# Engineering an antibody interface against ArsR

The starting design is an antibody Fv set against the clostridial regulatory protein ArsR. All structures and binding outcomes here are computational estimates, and none has been measured.

Target: MGNDIFALQAGILKALGHPTRIRIVEQLRGGERCVCEIMADIGLEQSNTSQHLAVLKRAGVLGSRKDGMRVMYWVRRPEVFGMMDILREMLTRQAREQLRLLGRE

Starting design: VH: EVQLVESGGGLVQPGGSLRLSCAASGFTKSDNYVHWVRQAPGKGLEWVASIYPSSGWTSYADSVKGRFTISADTSKNTAYLQMNSLRAEDTAVYYCARTPDYDDGGRPAHYGMQYWGQGTLVTVSS VL: DIQMTQSPSSLSASVGDRVTITCRASQSIYYGLAWYQQKPGKAPKLLIYSASRLQSGVPSRFSGSRSGTDFTLTISSLQPEDFATYYCQQYAYLPRTFGQGTKVEIK

The two are predicted to dock like this:
């Protein structure tokens, strides 16, 4: 494993830096899901969804396991959900400040 | 086999403090979320707080933020809820619950509260 | 906060009946929903996680389903031991929130 913490951090952030991959991570808040279930909720092409899952897995964000004929994915580290929650809070606060400055609160 | 045992409940006056404990036994070696969930007499369930002990990530219900502190001692396999500035509306049975990272079959965490203690009653009354 | 609206608040049914309890989330929680059973004086017991996955040791007459933000717990053939209060709970987002509960009474 590399000793450059900044490169490791950047790798995870690059993997999360796509709207589709954020949506995939959000779906997995409920626990592991198979590829078919993920595709159904995202509404994207199968090959495109599989490419995004591969990016997330290579970065260590997702784990995978075979369950019969299905491949199951889950978020390996609950801290990833914490990161998403912090970003949501930050964006929500930003939007409220804009509404307050425009007098719509 | 798996057991969670809460302790530390009791009668306390408003403004007082209590510390609840949740001792765990029978778990395999895995990380897990620890939760406190409360139930006022005759009422439904209310989530209070959670901690993921290995990272120290905590979260709280708005009704308890600034007054309650969740913590864990992984060496003792015990979680705590420090309750300060108690109010009458904090009166409830307090349950400890846990979500393991992996079950005994090696399945990843499903984030449901799989294990529950028996509950400990906290009464806040003059 | 995500409000979980559970219905009905109570119901009465006979042994052998098919019972359906509904829970609606105020926004998408994807599959981050659990169902619990609680009997008087006891701690809750996990029945269903991830909206539709049956917890180990739970009888197969219990099932869960999702349609968008609508979630359903079904008991295919009600048994006397199913007298209890049932709660849904979302765990997708903070704060984690429960429905108000559905009390199931057996005639």
């Amino acid at each position: 494993m590399g000793n450059d913490i900044f490169a490791l951090q950047a790798g995870i952030l690059k993997a999360l830096g796509h709207p589709t991959r954020i949506r995939i991570v959000e779906q997995l808040r409920g626990g592991e899901r198979c590829v078919c279930e993920i595709m159904a909720d995202i509404g994207l092409e199968q090959s495109n969804t599989s490419q995004h899952l591969a990016v997330l897995k290579r970065a260590g964000v997702l784990g995978s396991r075979k369950d019969g004929m299905r491949v199951m994915y889950w978020v390996r580290r609950p801290e990833v959900f914490g990161m998403m929650d912090i970003l949501r809070e930050m964006l929500t606060r930003q939007a409220r400040e804009q509404l307050r400055l425009l007098g719509r609160e | 086999e798996v057991q969670l045992v809460e302790s530390g409940g009791g009668l306390v006056q408003p403004g007082g403090s209590l510390r609840l404990s949740c001792a765990a036994s029978g778990f395999t070696k895995s990380d897990n979320y620890v939760h406190w969930v409360r139930q006022a007499p005759g009422k439904g369930l209310e989530w209070v707080a959670s901690i993921y002990p290995s990272s120290g990530w905590t979260s709280y219900a708005d009704s308890v933020k600034g007054r309650f502190t969740i913590s864990a001692d992984t060496s003792k396999n015990t979680a705590y809820l420090q309750m300060n500035s108690l109010r009458a509306e904090d009166t409830a049975v307090y349950y400890c619950a846990r979500t393991p990272d992996y079950d005994d079959g090696g399945r990843p965490a499903h984030y449901g509260m799989q294990y529950w203690g028996q509950g400990t009653l906290v009464t806040v009354s003059s | 906060d995500i409000q979980m609206t559970q219905s009905p608040s109570s119901l009465s049914a006979s042994v052998g009946d098919r019972v359906t309890i509904t829970c609606r989330a105020s926004q998408s929680i994807y599959y981050g929903l659990a169902w619990y059973q609680q009997k008087p004086g006891k701690a809750p017991k996990l029945l269903i996680y991830s909206a539709s996955r049956l917890q180990s040791g739970v009888p197969s007459r219990f099932s869960g389903s999702r349609s968008g933000t609508d979630f359903t717990l079904t008991i295919s053939s009600l048994q006397p031991e199913d007298f209890a209060t049932y709660y849904c709970q979302q765990y997708a987002y903070l704060p984690r929130t429960f429905g108000q509960g559905t009390k199931v009474e057996i005639k």

Numbering is sequential along each chain, and antibody residues are marked heavy or light. Light Tyr91 and Ala92 hydrogen-bond to the target loop at Gly30 and Arg29, respectively. Heavy Tyr33 and Tyr52 rest on target Pro78, heavy Tyr111 meets target Phe81, and heavy Arg107 lies near the similarly charged target Arg65. Each trial modifies the parent sequence, the best design so far, and only improvements are carried forward.

## Trial 1

The predicted effect on binding of changing heavy tyrosine 52 to phenylalanine and light tyrosine 31 to histidine is detrimental. The first removes a hydroxyl near target Pro78; the second shrinks a ring lying against target Arg33 and Asp41. No reliable pose emerges to separate their effects.

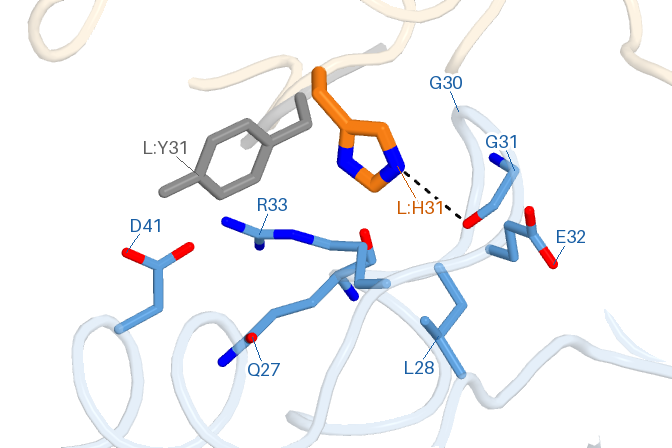
Light Tyr31 to histidine near target Arg33 and Asp41, with the old side chain gray, the new orange and the target blue. Here and below, any dashes link polar atoms that lie close in one sampled model; only those that persist from model to model count as bonds in the text.

## Trial 2

Computed affinity after changing heavy histidine 110 to asparagine and light tyrosine 93 to tryptophan turns out lower. Heavy His110 only grazes the target, whereas light Tyr93 hydrogen-bonds to target Glu26. Losing that hydroxyl may matter, but the variant's placement is uncertain.

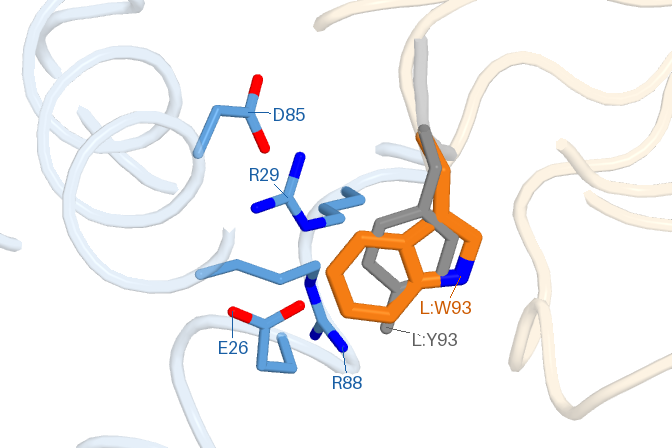
Light Tyr93 to tryptophan, overlaid on the parent pose near target Glu26 and Arg29.

## Trial 3

Changing heavy proline 108 to tyrosine and light glycine 32 to serine likely disfavors complex formation. The proline rests on target Trp74, and the glycine skims target Gly30. Both substitutions could alter loop shape, although no dependable structure shows how.

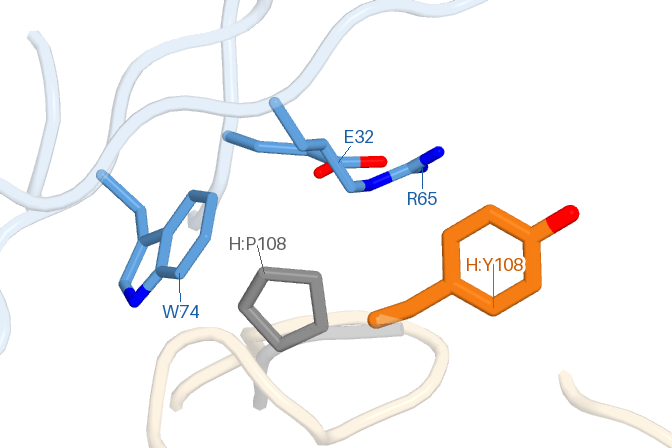
Heavy Pro108 to tyrosine near target Glu32, Arg65 and Trp74.

## Trial 4

Once heavy serine 55 changes to valine, heavy arginine 107 to lysine and light serine 50 to asparagine, the modelled interaction weakens. The serines originally hydrogen-bond to target Glu79 and Gly30, respectively, and lysine preserves the positive charge that faced target Arg65. The new contacts remain unresolved.

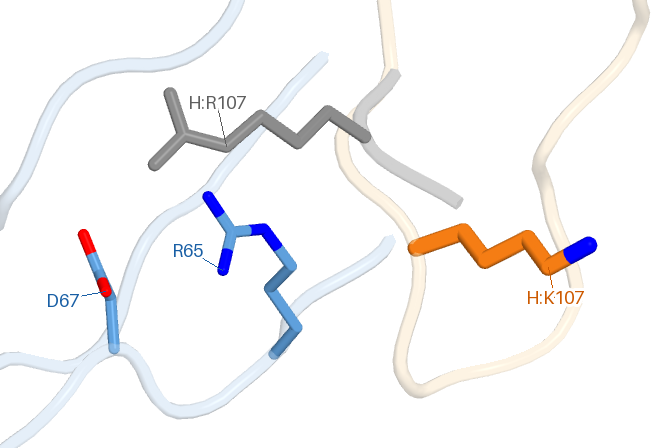
Heavy Arg107 to lysine near target Arg65 and Asp67.

## Trial 5

With heavy alanine 109 changed to isoleucine and light tyrosines 91 and 93 to tryptophan, the antibody is expected to prove an inferior binder. The tyrosines hydrogen-bond to target Gly30 and Glu26. Larger rings may fit poorly there, though the variant cannot be placed confidently.

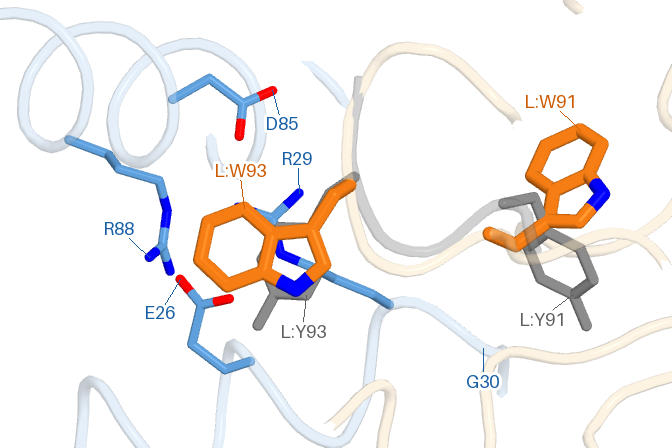
Light Tyr91 and Tyr93 to tryptophan, overlaid on the parent pose near target Glu26, Arg29 and Gly30.

## Trial 6

The predicted effect of changing heavy glycine 105 to proline, heavy proline 108 to lysine and light arginine 96 to tyrosine is favorable. Heavy residue 108 trades target Trp74 for Glu32, while heavy Ala109 gains backbone hydrogen bonds to that glutamate and packs against the tryptophan. Heavy Arg107 no longer sits close to target Arg65.

The other substituted residues make no lasting target contact, so a reshaped heavy-chain loop plausibly explains the gain. All three substitutions enter the parent sequence.

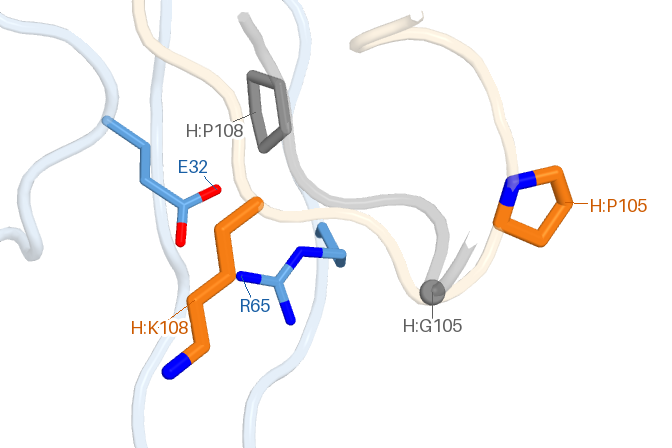
Heavy Pro108 to lysine and Gly105 to proline, with target Glu32 and Arg65 and the old binder overlaid on the new pose.

## Trial 7

Predicted affinity after changing heavy serine 55 to alanine and heavy aspartate 103 to arginine turns out lower. Alanine touches target Glu79 but cannot keep serine's hydrogen bond. The charge reversal removes a salt bridge to target Arg76, and the new arginine finds no stable partner.

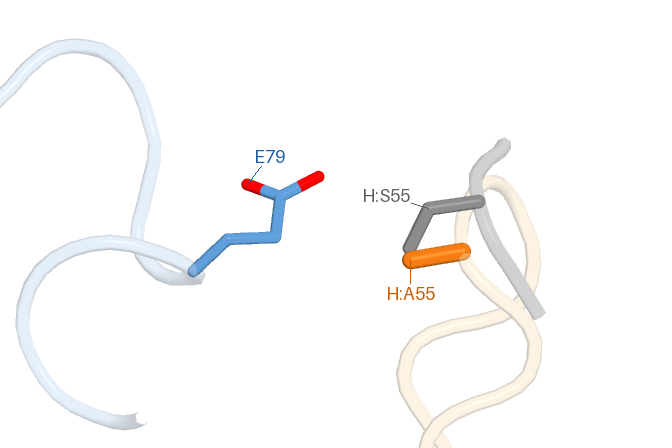
Heavy Ser55 to alanine beside target Glu79.

## Trial 8

Changing heavy aspartate 103 to asparagine and light tyrosine 30 to lysine is predicted to favor complex formation strongly. Asparagine replaces the salt bridge with hydrogen bonds to target Trp74 and the Arg76 backbone, perhaps because its amide can donate as well as accept. Heavy Tyr111 gains packing against target Val75 and Pro78. Light Lys30 keeps contact with target Glu26, where positive charge may suit. Their contributions are inseparable here, and both substitutions join the parent sequence.

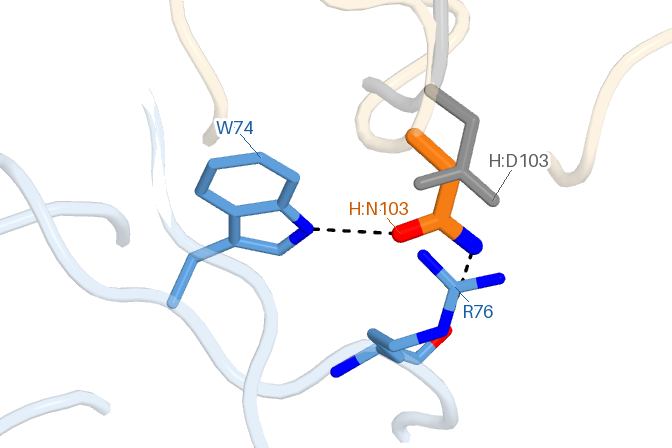
Heavy Asp103 to asparagine beside target Trp74 and Arg76.

## Trial 9

Once heavy asparagine 103 returns to aspartate and heavy alanine 109 changes to proline, the modelled interaction weakens greatly. This time aspartate makes no steady contact. Proline, lacking a backbone amide hydrogen, touches target Glu32 without alanine's hydrogen bonds.

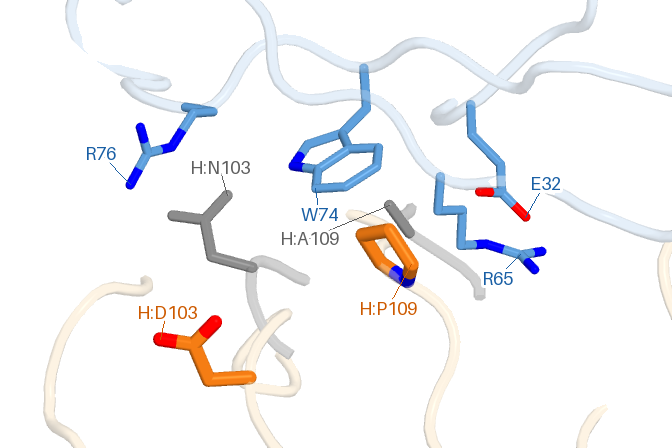
Heavy Ala109 to proline and Asn103 to aspartate near target Glu32, Trp74 and Arg76.

## Trial 10

With heavy tyrosine 52 changed to phenylalanine, heavy histidine 110 to lysine and light alanine 92 to serine, a far inferior binder is expected. Phenylalanine cannot make the hydrogen bond that the parent's tyrosine now forms with target Arg77. The lysine finds no partner, while serine preserves the backbone bond to target Arg29.

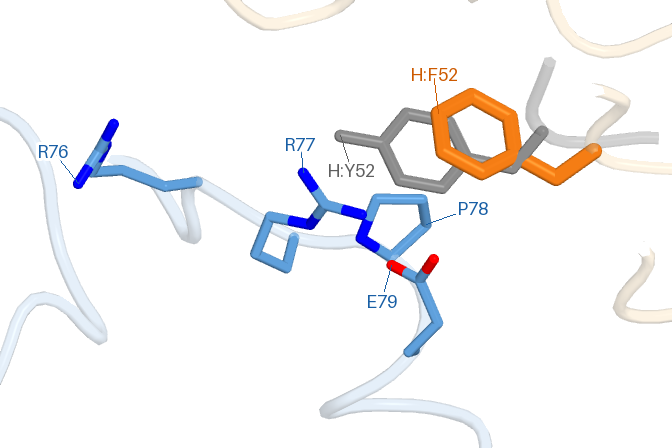
Heavy Tyr52 to phenylalanine near target Arg77, Pro78 and Glu79.

## Trial 11

The computed effect of changing heavy serine 54 to tyrosine, heavy tyrosine 102 to proline and light glycine 32 to glutamine is strongly detrimental. Proline retains the backbone bond to target Trp74, and glutamine adds bonds to the target backbone at Glu26 and Gln27. However, heavy Ser55 and light Tyr31 lose their hydrogen bonds. These mixed changes do not explain so large a decline.

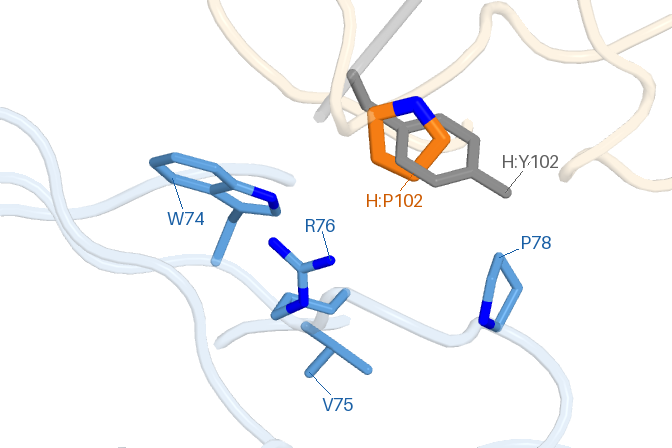
Heavy Tyr102 to proline near target Trp74 and Pro78.

## Trial 12

Predicted affinity after changing heavy tyrosine 52 to arginine, heavy tyrosine 111 to valine and light tyrosine 91 to phenylalanine turns out much lower. All three tyrosines form hydrogen bonds, and heavy Tyr111 spans target Arg29, Gly31, Val75, Pro78 and Phe81. Valine is probably too small for that role, though no trustworthy pose results.

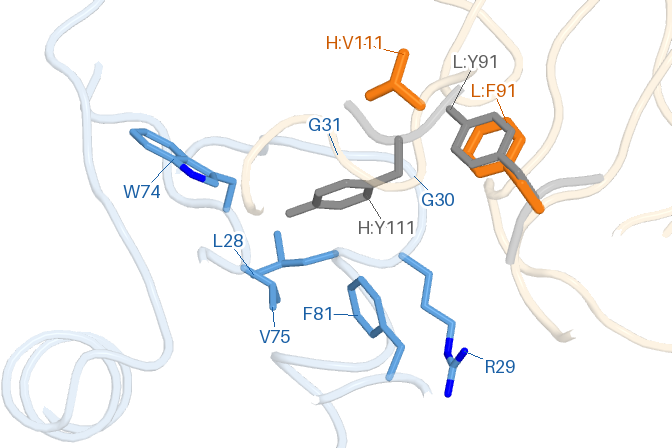
Heavy Tyr111 to valine and light Tyr91 to phenylalanine, overlaid on the parent pose near target Gly30, Val75 and Phe81.

## Trial 13

Changing heavy tyrosine 102 to valine and heavy histidine 110 to lysine is predicted to disfavor complex formation sharply. Valine touches target Trp74 but loses the backbone bond to it and the packing on target Pro78. Lysine again lacks a partner, and neighboring heavy Ala109 loses its bonds to target Glu32, suggesting a disturbed loop.

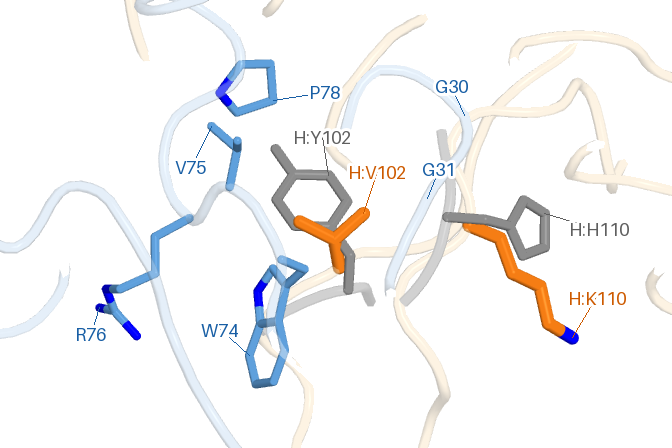
Heavy Tyr102 to valine and His110 to lysine near target Gly31, Trp74 and Pro78.

## Trial 14

Once heavy lysine 108 changes to tyrosine, heavy alanine 109 to histidine and light lysine 30 to tyrosine, the modelled interaction weakens markedly. Local contacts with target Glu32, Trp74 and Glu26 survive, yet heavy Asn103 loses its hold on target Trp74 and Arg76. Added bulk may displace that part of the loop.

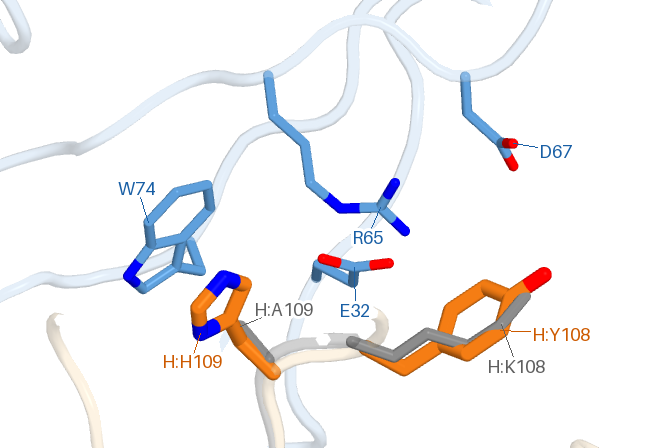
Heavy Ala109 to histidine and Lys108 to tyrosine near target Glu32, Arg65 and Trp74.

## Trial 15

With heavy serine 54 changed to glycine and light tyrosine 31 to histidine, a roughly equivalent binder is expected. The serine only brushes target Arg77. Histidine exchanges a hydrogen bond with target Asp41 for one with target Arg33, possibly an even trade. The parent sequence stands.

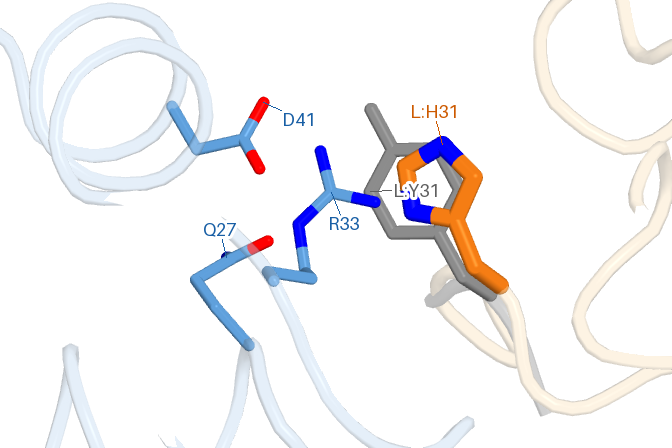
Light Tyr31 to histidine near target Arg33 and Asp41.

## Trial 16

The predicted effect of changing heavy tyrosine 52 to arginine and light alanine 92 to tryptophan is severely detrimental. Arginine may repel target Arg77, the tyrosine's hydrogen-bond partner, and tryptophan may crowd target Arg29 where alanine fits. Without a reliable pose, both explanations remain tentative.

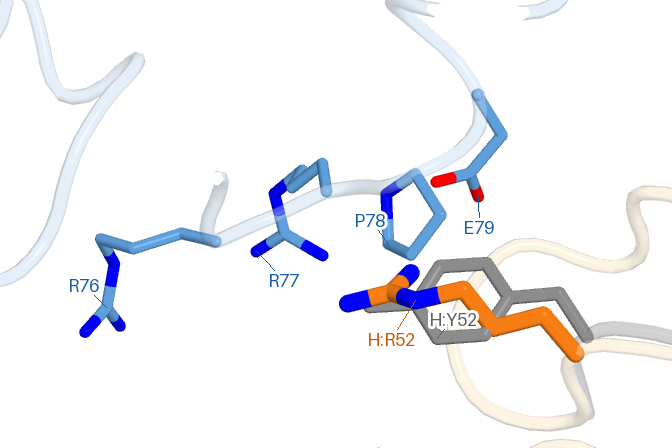
Heavy Tyr52 to arginine, overlaid on the parent pose near target Arg77 and Glu79.

## Trial 17

Computed affinity after changing heavy serine 55 to histidine, heavy histidine 110 to glutamine and heavy tyrosine 111 to aspartate turns out far lower. The serine that bonds to target Glu79 is gone, and aspartate would put a charge against nonpolar target Val75, Pro78 and Phe81. The resulting geometry is uncertain.

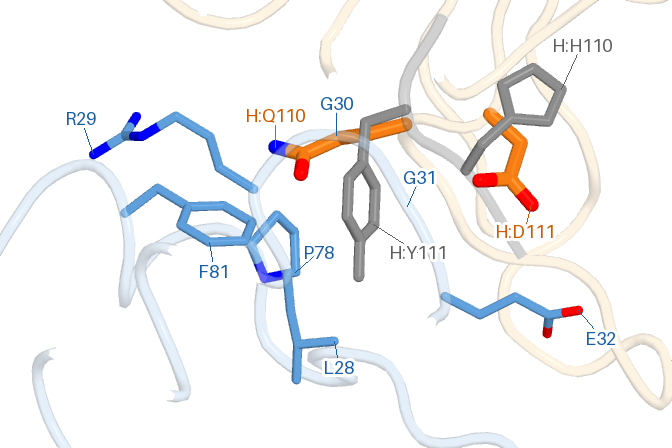
Heavy Tyr111 to aspartate and His110 to glutamine near target Gly30, Pro78 and Phe81.

## The resulting design

The best design comes from trial 8 and is predicted to bind far better than the start, with a confidently modelled interface. It carries heavy Asn103, Pro105 and Lys108 with light Lys30 and Tyr96.

Final design: VH: EVQLVESGGGLVQPGGSLRLSCAASGFTKSDNYVHWVRQAPGKGLEWVASIYPSSGWTSYADSVKGRFTISADTSKNTAYLQMNSLRAEDTAVYYCARTPDYNDPGRKAHYGMQYWGQGTLVTVSS VL: DIQMTQSPSSLSASVGDRVTITCRASQSIKYGLAWYQQKPGKAPKLLIYSASRLQSGVPSRFSGSRSGTDFTLTISSLQPEDFATYYCQQYAYLPYTFGQGTKVEIK

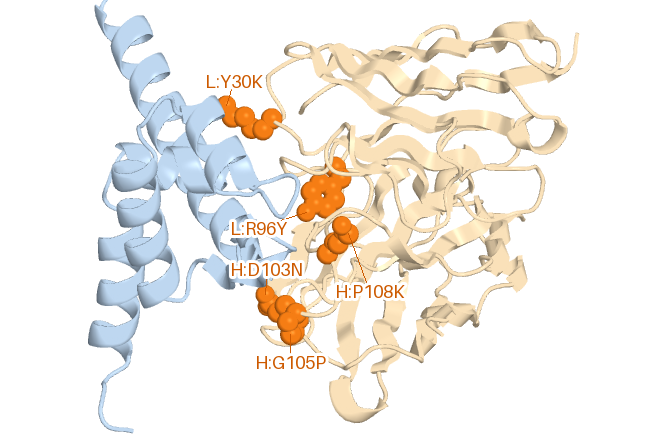
The final complex, with the target pale blue, the binder pale orange and side chains differing from the start as orange spheres.

Because substitutions come in groups, individual preferences are inferences. The predictions favor a large aromatic at heavy 111 against target Val75, Pro78 and Phe81, and a neutral amide at heavy 103 beside target Trp74 and Arg76. They also favor backbone hydrogen bonds from heavy Tyr102 and Ala109, and hydroxyl groups at heavy 52 and 55 for target Arg77 and Glu79. Along target Glu26 to Gly30, they favor light Tyr91 and Tyr93 flanking a small residue at light 92.

Light 31 appears to tolerate histidine. Choices to avoid are phenylalanine or arginine at heavy 52, proline or bulk at heavy 109, replacement of heavy His110, a small or charged residue at heavy 111, and tryptophan at light 91 to 93.